Biochemist: The target is an acyl carrier protein from Streptomyces acidiscabies: GPLPGGGRRTGLLRDLAKEAPAREAAVGALPSEELSEEELRALLHEQTVSVIVSEMKLERAQLDPDRSLLKSGLDSVMAIVIRRRLERLLERKLPANLVWHQQTVTAIVNYLVTSARS

The starting nanobody, numbered sequentially along its chain, is: QVQLQESGGGLEQAGDSLRLSCAASGLTISTYIMGWFRQAPGKEREFVAYISWSGSITYYTNSVKGRFTISRDNAKNTVYLQMNSLKPEDTAVYYCARLTNILRRGRPEGYDYWGQGTQVTVSS

Here is the predicted structure of the unmutated complex.
């Protein structure tokens, strides 16, 4: 994709099907080692927490990753927005009922890690 | 009016230190992974470092590990790059950028907003 100079994003959802599984780290833009599942999980956990606390208007300390988000006040609008923001992180579609079905940060992150590696 | 603005670049001698800042205006960066890239003349823009929204996870390209430290101040909507033990090879225009695609976090294509860059020149 192009490198915008102060630009806007275009084509995020349109481009999900175009992502090639091809050349990992061929140019070496990152350190030569692939990130482990544990490192990817930690990063996804951090970013999932960010999305959830932002959309549900919580403080980070209020969020227990193993507690049902319903008990923290999740509603249907929040669940949709959270899912769409998570889709942007992975540039791929996620199940419409993801947040409802998984219910906790931990379960959502487990799903996302599996999705990212498939 | 929506922009990332890098500052703090300049001319330094090898071994010196320099701190870059990246301030966001008109957009929020406090809930995003942020990264620094650099581009030397005639070369492609290359990854330097990224930092998670809370600051708890950082990652660096091998050539800067131990010398550069990325940090952030979310209250000021600002990201920093502390550059110690500078080398002539660090000479480049430095850009900050906001991540959108976590699977492309080490590549420019993973980022949706970019600053205009600040020049860092290191003489021997």

Structural biologist: However plausible they seem, the structures and binding effects here are all computed, not measured.

Biochemist: What does G106→L do in the binder's CDR3?

Structural biologist: The glycine only grazes target A29 and L30. Predicted binding is essentially unchanged, so the starting sequence remains the working design. Leucine just brushes target E34, while the binder shifts and its R105 leaves target L43.

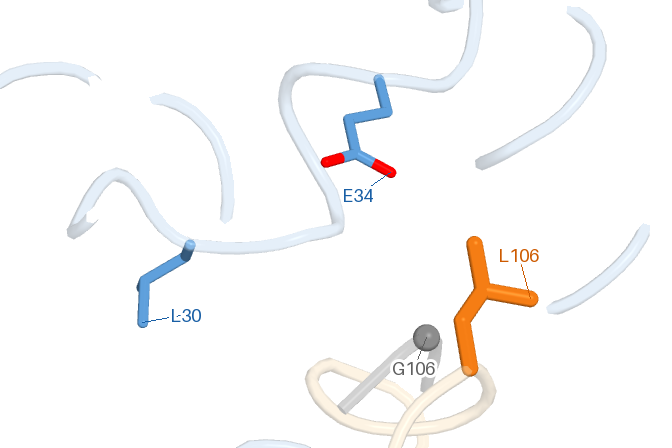
G106→L, with the old residue gray, the new one orange, and target L30 and E34 blue. In every panel, a dashed line is a polar contact in that particular model; the description keeps to bonds found in a majority of the models.

Biochemist: And P108→F, in the same loop?

Structural biologist: The proline rests against target L3. This mutant underperforms in silico. Phenylalanine meets target L16 instead, and binder R105 loses target L43. Proline's rigidity may help shape the loop.

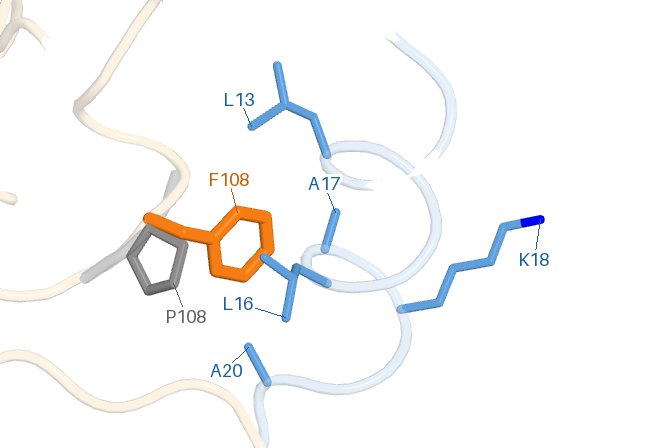
P108→F near target L13 and L16, with the old binder overlaid on the new pose.

Biochemist: What about W53→A in CDR2?

Structural biologist: The tryptophan lies against target E46, S50 and R60 and hydrogen-bonds to the E46 backbone, while its own backbone bonds to target Q47. The replacement is computed to be favorable and enters the working design. Alanine keeps the Q47 bond, and the binder resettles: its S54 backbone bonds to E46 and its Y32 reaches target R85, though its T31 loses a bond to S50. Perhaps the bulky ring hinders a better fit against the helix.

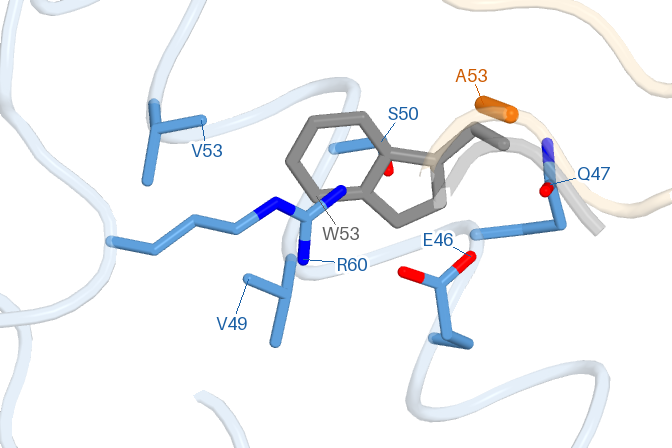
W53→A beside target E46, Q47, S50 and R60.

Biochemist: Next door, how does S52→R fare?

Structural biologist: The serine hydrogen-bonds to target E46. The modelled interaction gets much weaker. Arginine forms a salt bridge with E46 and touches target A42 and L43, but binder I33 and Y50 both lose L43. The charge pair apparently cannot repay the disturbed packing.

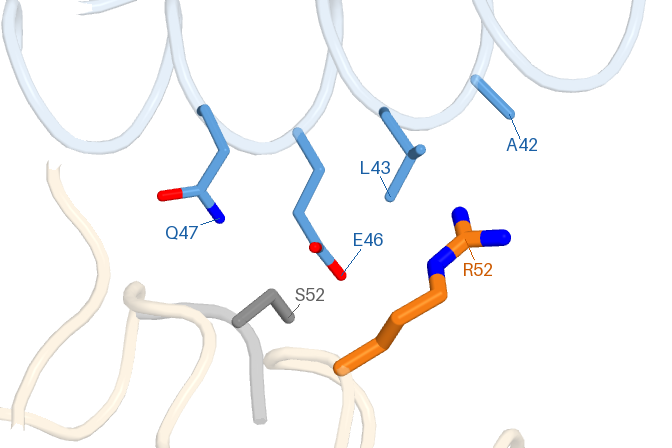
S52→R with target A42, L43 and E46.

Biochemist: And S52→I together with P108→L?

Structural biologist: Serine has its bond to target E46, while the proline now has no lasting contact. The pair is strongly disfavored by the calculation. Isoleucine touches E46 without bonding, leucine finds no steady partner, and binder I33 again loses target L43. Both mutants suggest that position 52 needs a small residue, though P108→L could contribute here.

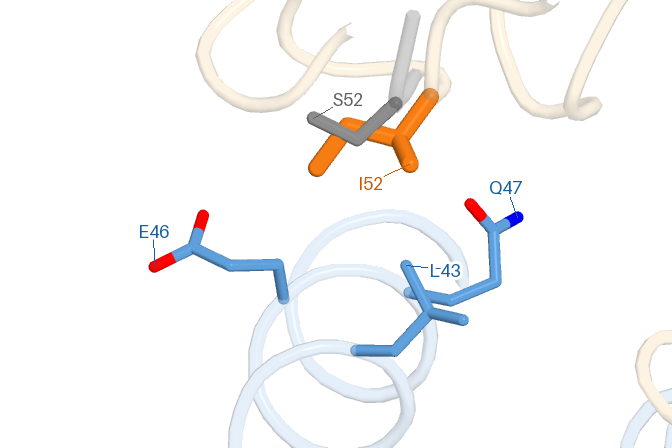
S52→I with target L43, E46 and Q47.

Biochemist: What happens with I33→V, S54→G and Y111→S, one in each CDR?

Structural biologist: I33 contacts target L43 and Q47, binder S54 hydrogen-bonds to target E46, and Y111 has no stable partner. The combination is predicted to weaken binding greatly. Valine misses L43, glycine retains only the backbone bond, and binder I102 loses its backbone bond to target L89. Any of these losses could matter.

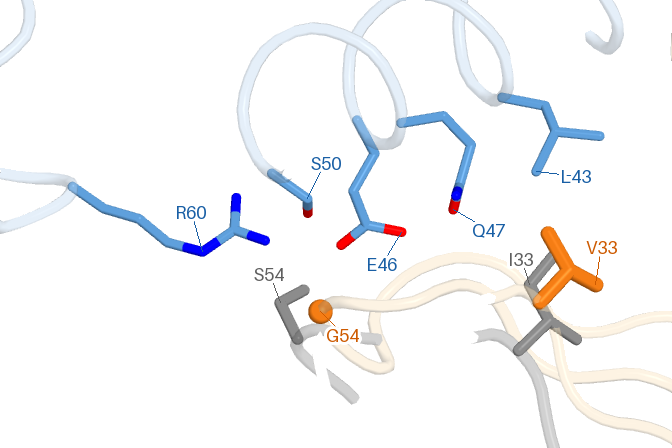
S54→G and I33→V near target L43, E46 and Q47.

Biochemist: How about L99→I with I102→D in CDR3?

Structural biologist: L99 makes no persistent contact, but I102 nestles among target L43, L44 and L89, pairing backbones with L89. This mutant is computed to be highly unfavorable. No reliable binding arrangement emerges. My inference is that a carboxylate among those leucines is costly, although the two replacements are not separated.

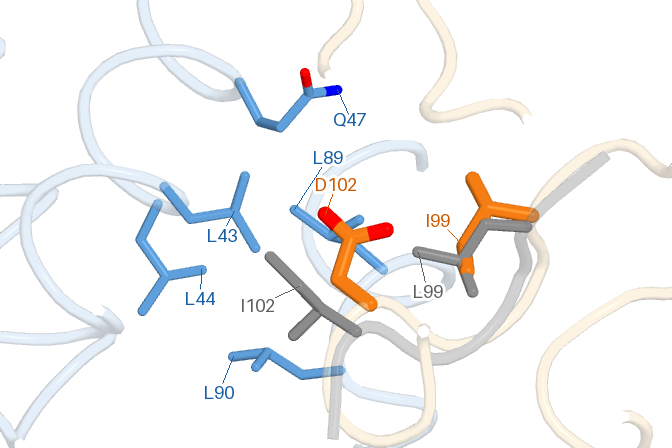
I102→D and L99→I overlaid on the earlier pose, with target L43, L44 and L89.

Biochemist: What do S54→D and N101→L do?

Structural biologist: Binder S54 bonds to target E46, and N101 in CDR3 hydrogen-bonds to target E91. The modelled interaction gets stronger, and both join the working design. Aspartate forms a salt bridge with target R60 and keeps the backbone bond to E46, despite their like charges. Leucine lies along target R88 and E91, and binder T100 also gains R88. The benefit could come from the bridge, the packing or both.

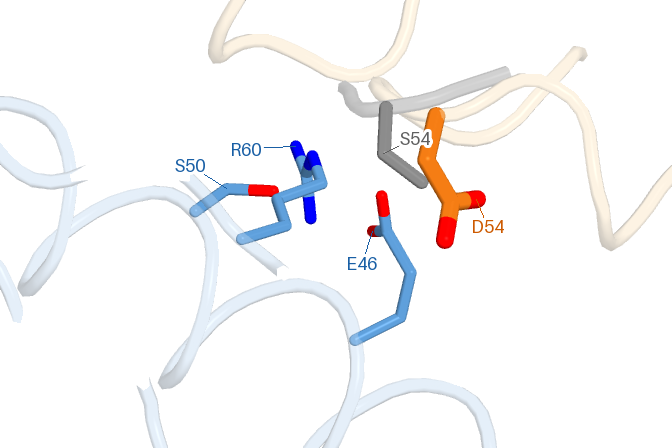
S54→D with target E46, S50 and R60.

Biochemist: And S56→G in CDR2 with R104→L in CDR3?

Structural biologist: S56 skims target E46, while R104 makes a salt bridge with target E91. Together they are predicted to weaken binding. Neither new residue holds a contact, and the missing bridge seems the likelier cause.

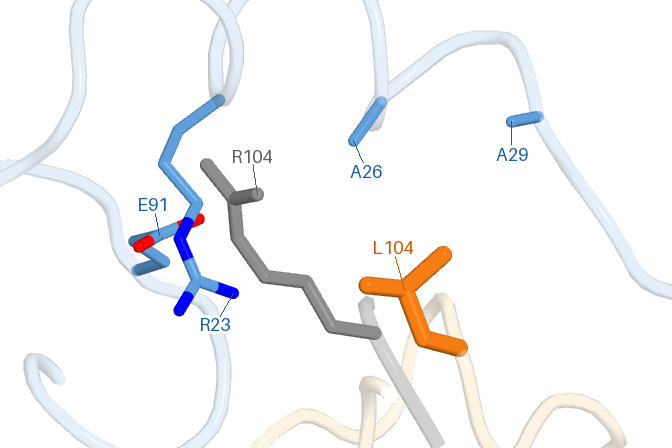
R104→L with target A26, A29 and E91.

Biochemist: What about Y50→D with L103→Y?

Structural biologist: Y50 in CDR2 leans on target L43, and L103 in CDR3 on target L90 and A116. The mutant underperforms badly in silico. It cannot be placed with confidence, so its contacts are unknown. A charge beside L43 or a larger ring near L90 could each spoil nonpolar packing.

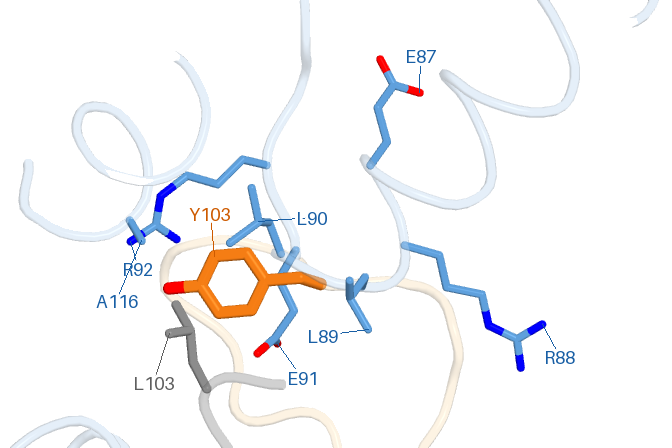
L103→Y superimposed on the earlier pose, near target L90, E91 and A116.

Biochemist: How do T100→I and R107→Y fare in CDR3?

Structural biologist: T100 touches target R88, and R107 touches target A29. The calculation is largely indifferent, so neither is kept. Isoleucine stays on R88 and tyrosine meets target L30, which looks like an even exchange.

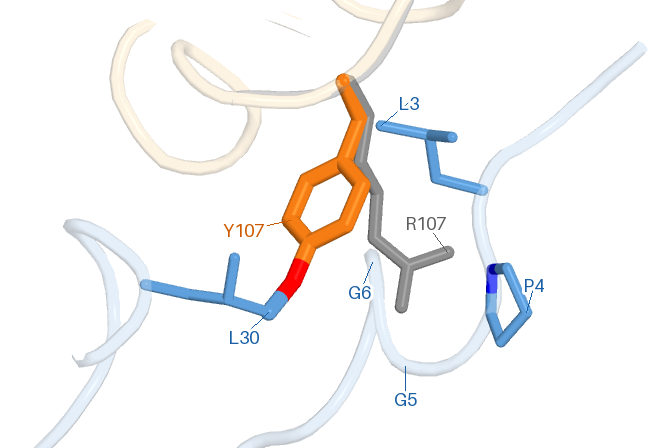
R107→Y near target L3 and L30, with the old binder overlaid on the new pose.

Biochemist: And Y50→W with T100→F?

Structural biologist: The old residues contact target L43 and R88, respectively. This pair is heavily disfavored by the calculation. Both new rings keep those partners in a shifted pose, so the contacts do not explain the result.

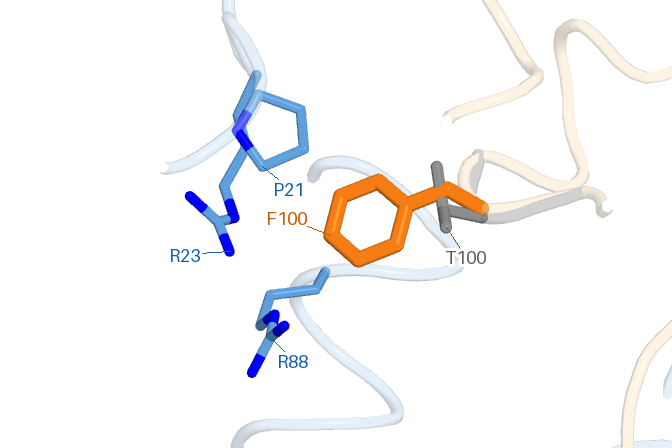
T100→F near target R23 and R88, with the old binder superimposed on the new pose.

Biochemist: What does T100→R do alone?

Structural biologist: The threonine sits against target R88. Modelled binding stays about level, and threonine is retained. Arginine only brushes target R88 and L89, so close packing here seems dispensable. That hints at Y50→W as the trouble in the previous mutant, without clearing phenylalanine.

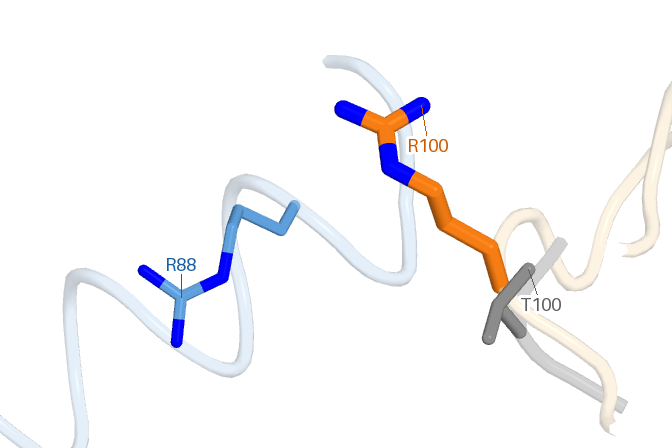
T100→R beside target R88.

Biochemist: What about Y32→D in CDR1 with R105→K in CDR3?

Structural biologist: Y32 lightly touches target Q47 and R85, while R105 lies across target S32, L35 and L43. Together they are predicted to weaken binding sharply. With no dependable model of this complex, I cannot trace the loss to either.

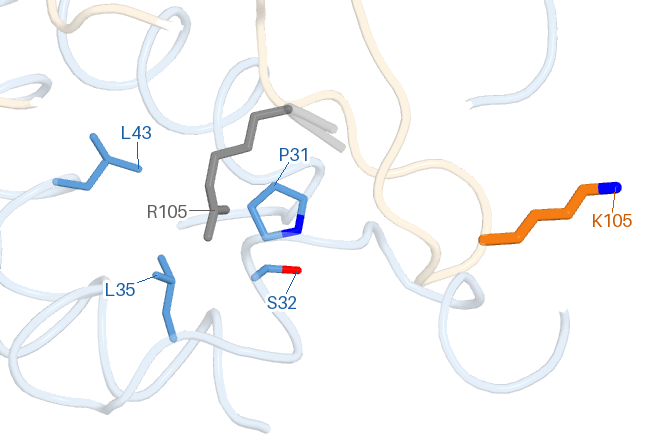
R105→K overlaid on the earlier pose, with target S32, L35 and L43.

Biochemist: And L103→S by itself?

Structural biologist: The leucine fits against target L90 and A116. The modelled interaction gets far weaker. Serine gives up both for a hydrogen bond to target E91. As a lone replacement, it argues that hydrophobic packing here is worth more than a polar bond that must compete with water.

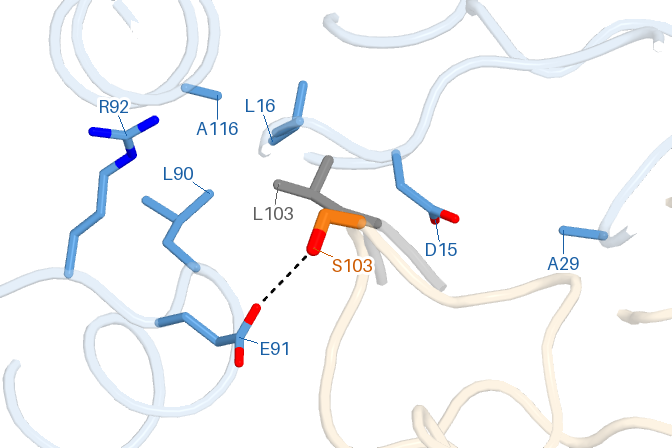
L103→S with target L90, E91 and A116.

Biochemist: How do Y32→F, L101→I and E109→R behave together?

Structural biologist: Y32 grazes target Q47 and R85, L101 contacts target R88 and E91, and E109 in CDR3 has no regular partner. The set is computed to be very unfavorable. Its placement is too uncertain to say whether the charge reversal or a subtler replacement is responsible.

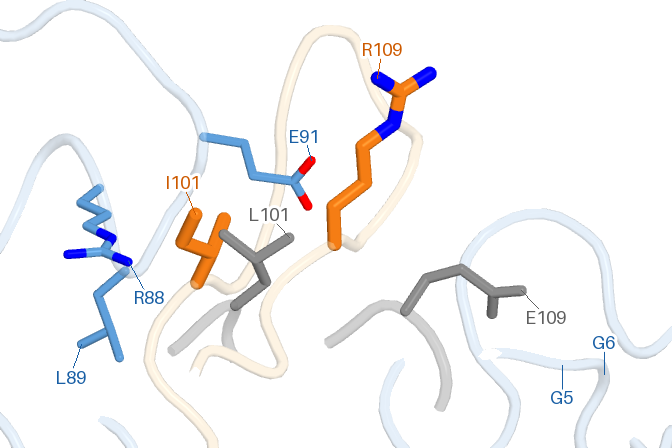
L101→I and E109→R superimposed on the earlier pose, with target R88, L89 and E91.

Biochemist: What about T31→D, R105→V and G106→L?

Structural biologist: T31 in CDR1 touches target S50 and S54, R105 contacts target S32, L35 and L43, and G106 has no steady partner. This mutant outperforms the working design in silico and takes its place. Aspartate forms a salt bridge with target R85 and hydrogen-bonds to target S54 and, through its backbone, target Q47. Valine keeps L35 and L43, leucine meets target E33 and E34, and binder L103 gains target L40. Since G106→L is neutral in the starting design, the aspartate is a tempting explanation, but no mutant isolates it.

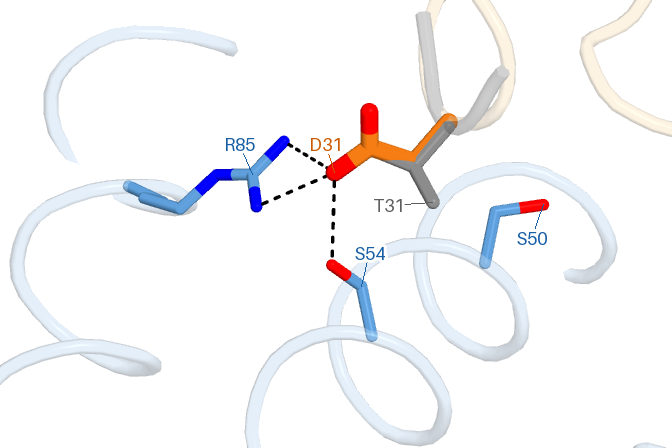
T31→D with target S50, S54 and R85.

Biochemist: And L106→F?

Structural biologist: The leucine rests on target E33 and E34. Predicted binding hardly moves, so leucine stays. The ring additionally reaches target S32 and L35, but binder Y59 loses L35 and binder V105 loses target L43. The gains and losses may cancel.

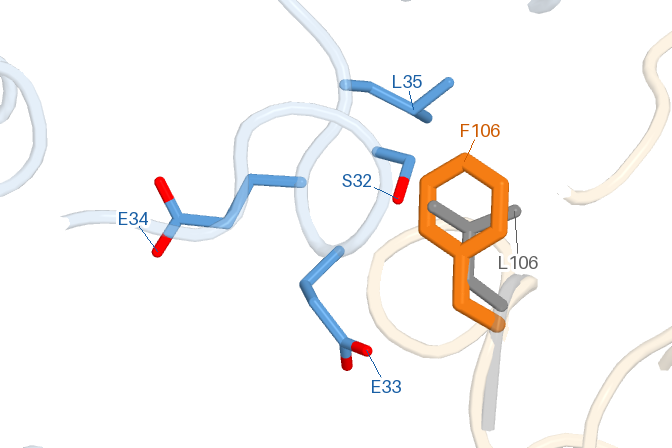
L106→F near target S32, E33, E34 and L35, with the old binder overlaid on the new pose.

Biochemist: Which design comes out best overall?

Structural biologist: The one carrying T31→D, W53→A, S54→D, N101→L, R105→V and G106→L, which far outperforms the start in silico and has a confidently predicted interface: QVQLQESGGGLEQAGDSLRLSCAASGLTISDYIMGWFRQAPGKEREFVAYISADGSITYYTNSVKGRFTISRDNAKNTVYLQMNSLKPEDTAVYYCARLTLILRVLRPEGYDYWGQGTQVTVSS

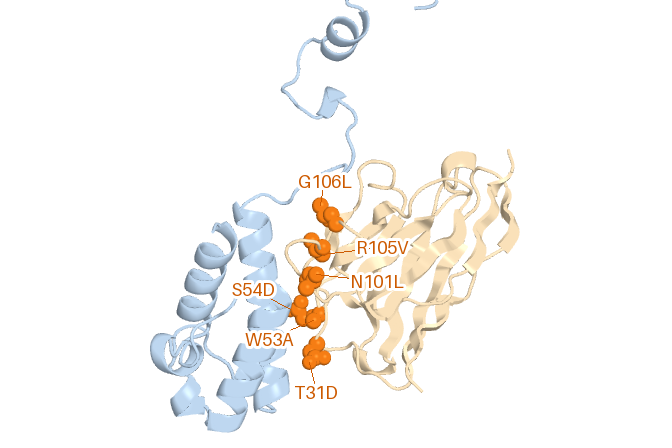
The final complex, with the target pale blue, the binder pale orange and side chains that differ from the start as orange spheres.

Biochemist: So what does this target want from a binder?

Structural biologist: The predictions favor nonpolar side chains over its leucine-rich surface. Binder I102 covers target L43, L44, L89 and L90 and pairs backbones with L89, while binder L103 covers target L40, L90 and A116. Binder I33, Y50, I57 and V105 surround target L43.

Around that core, they favor complementary charges: binder D31 with target R85, binder D54 with target R60, and binder R104 with target E91, though none is tested alone. Small residues suit binder positions 52 and 53, against the helix bearing target E46, while positions 100 and 106 tolerate some variety.

They argue against bulk at binder position 52 and a small polar residue at 103, even when a salt bridge or hydrogen bond is gained. Less certainly, since the evidence comes from combined replacements, they also disfavor a negative charge at 102, exchanging Y50 or Y32, and removing R104.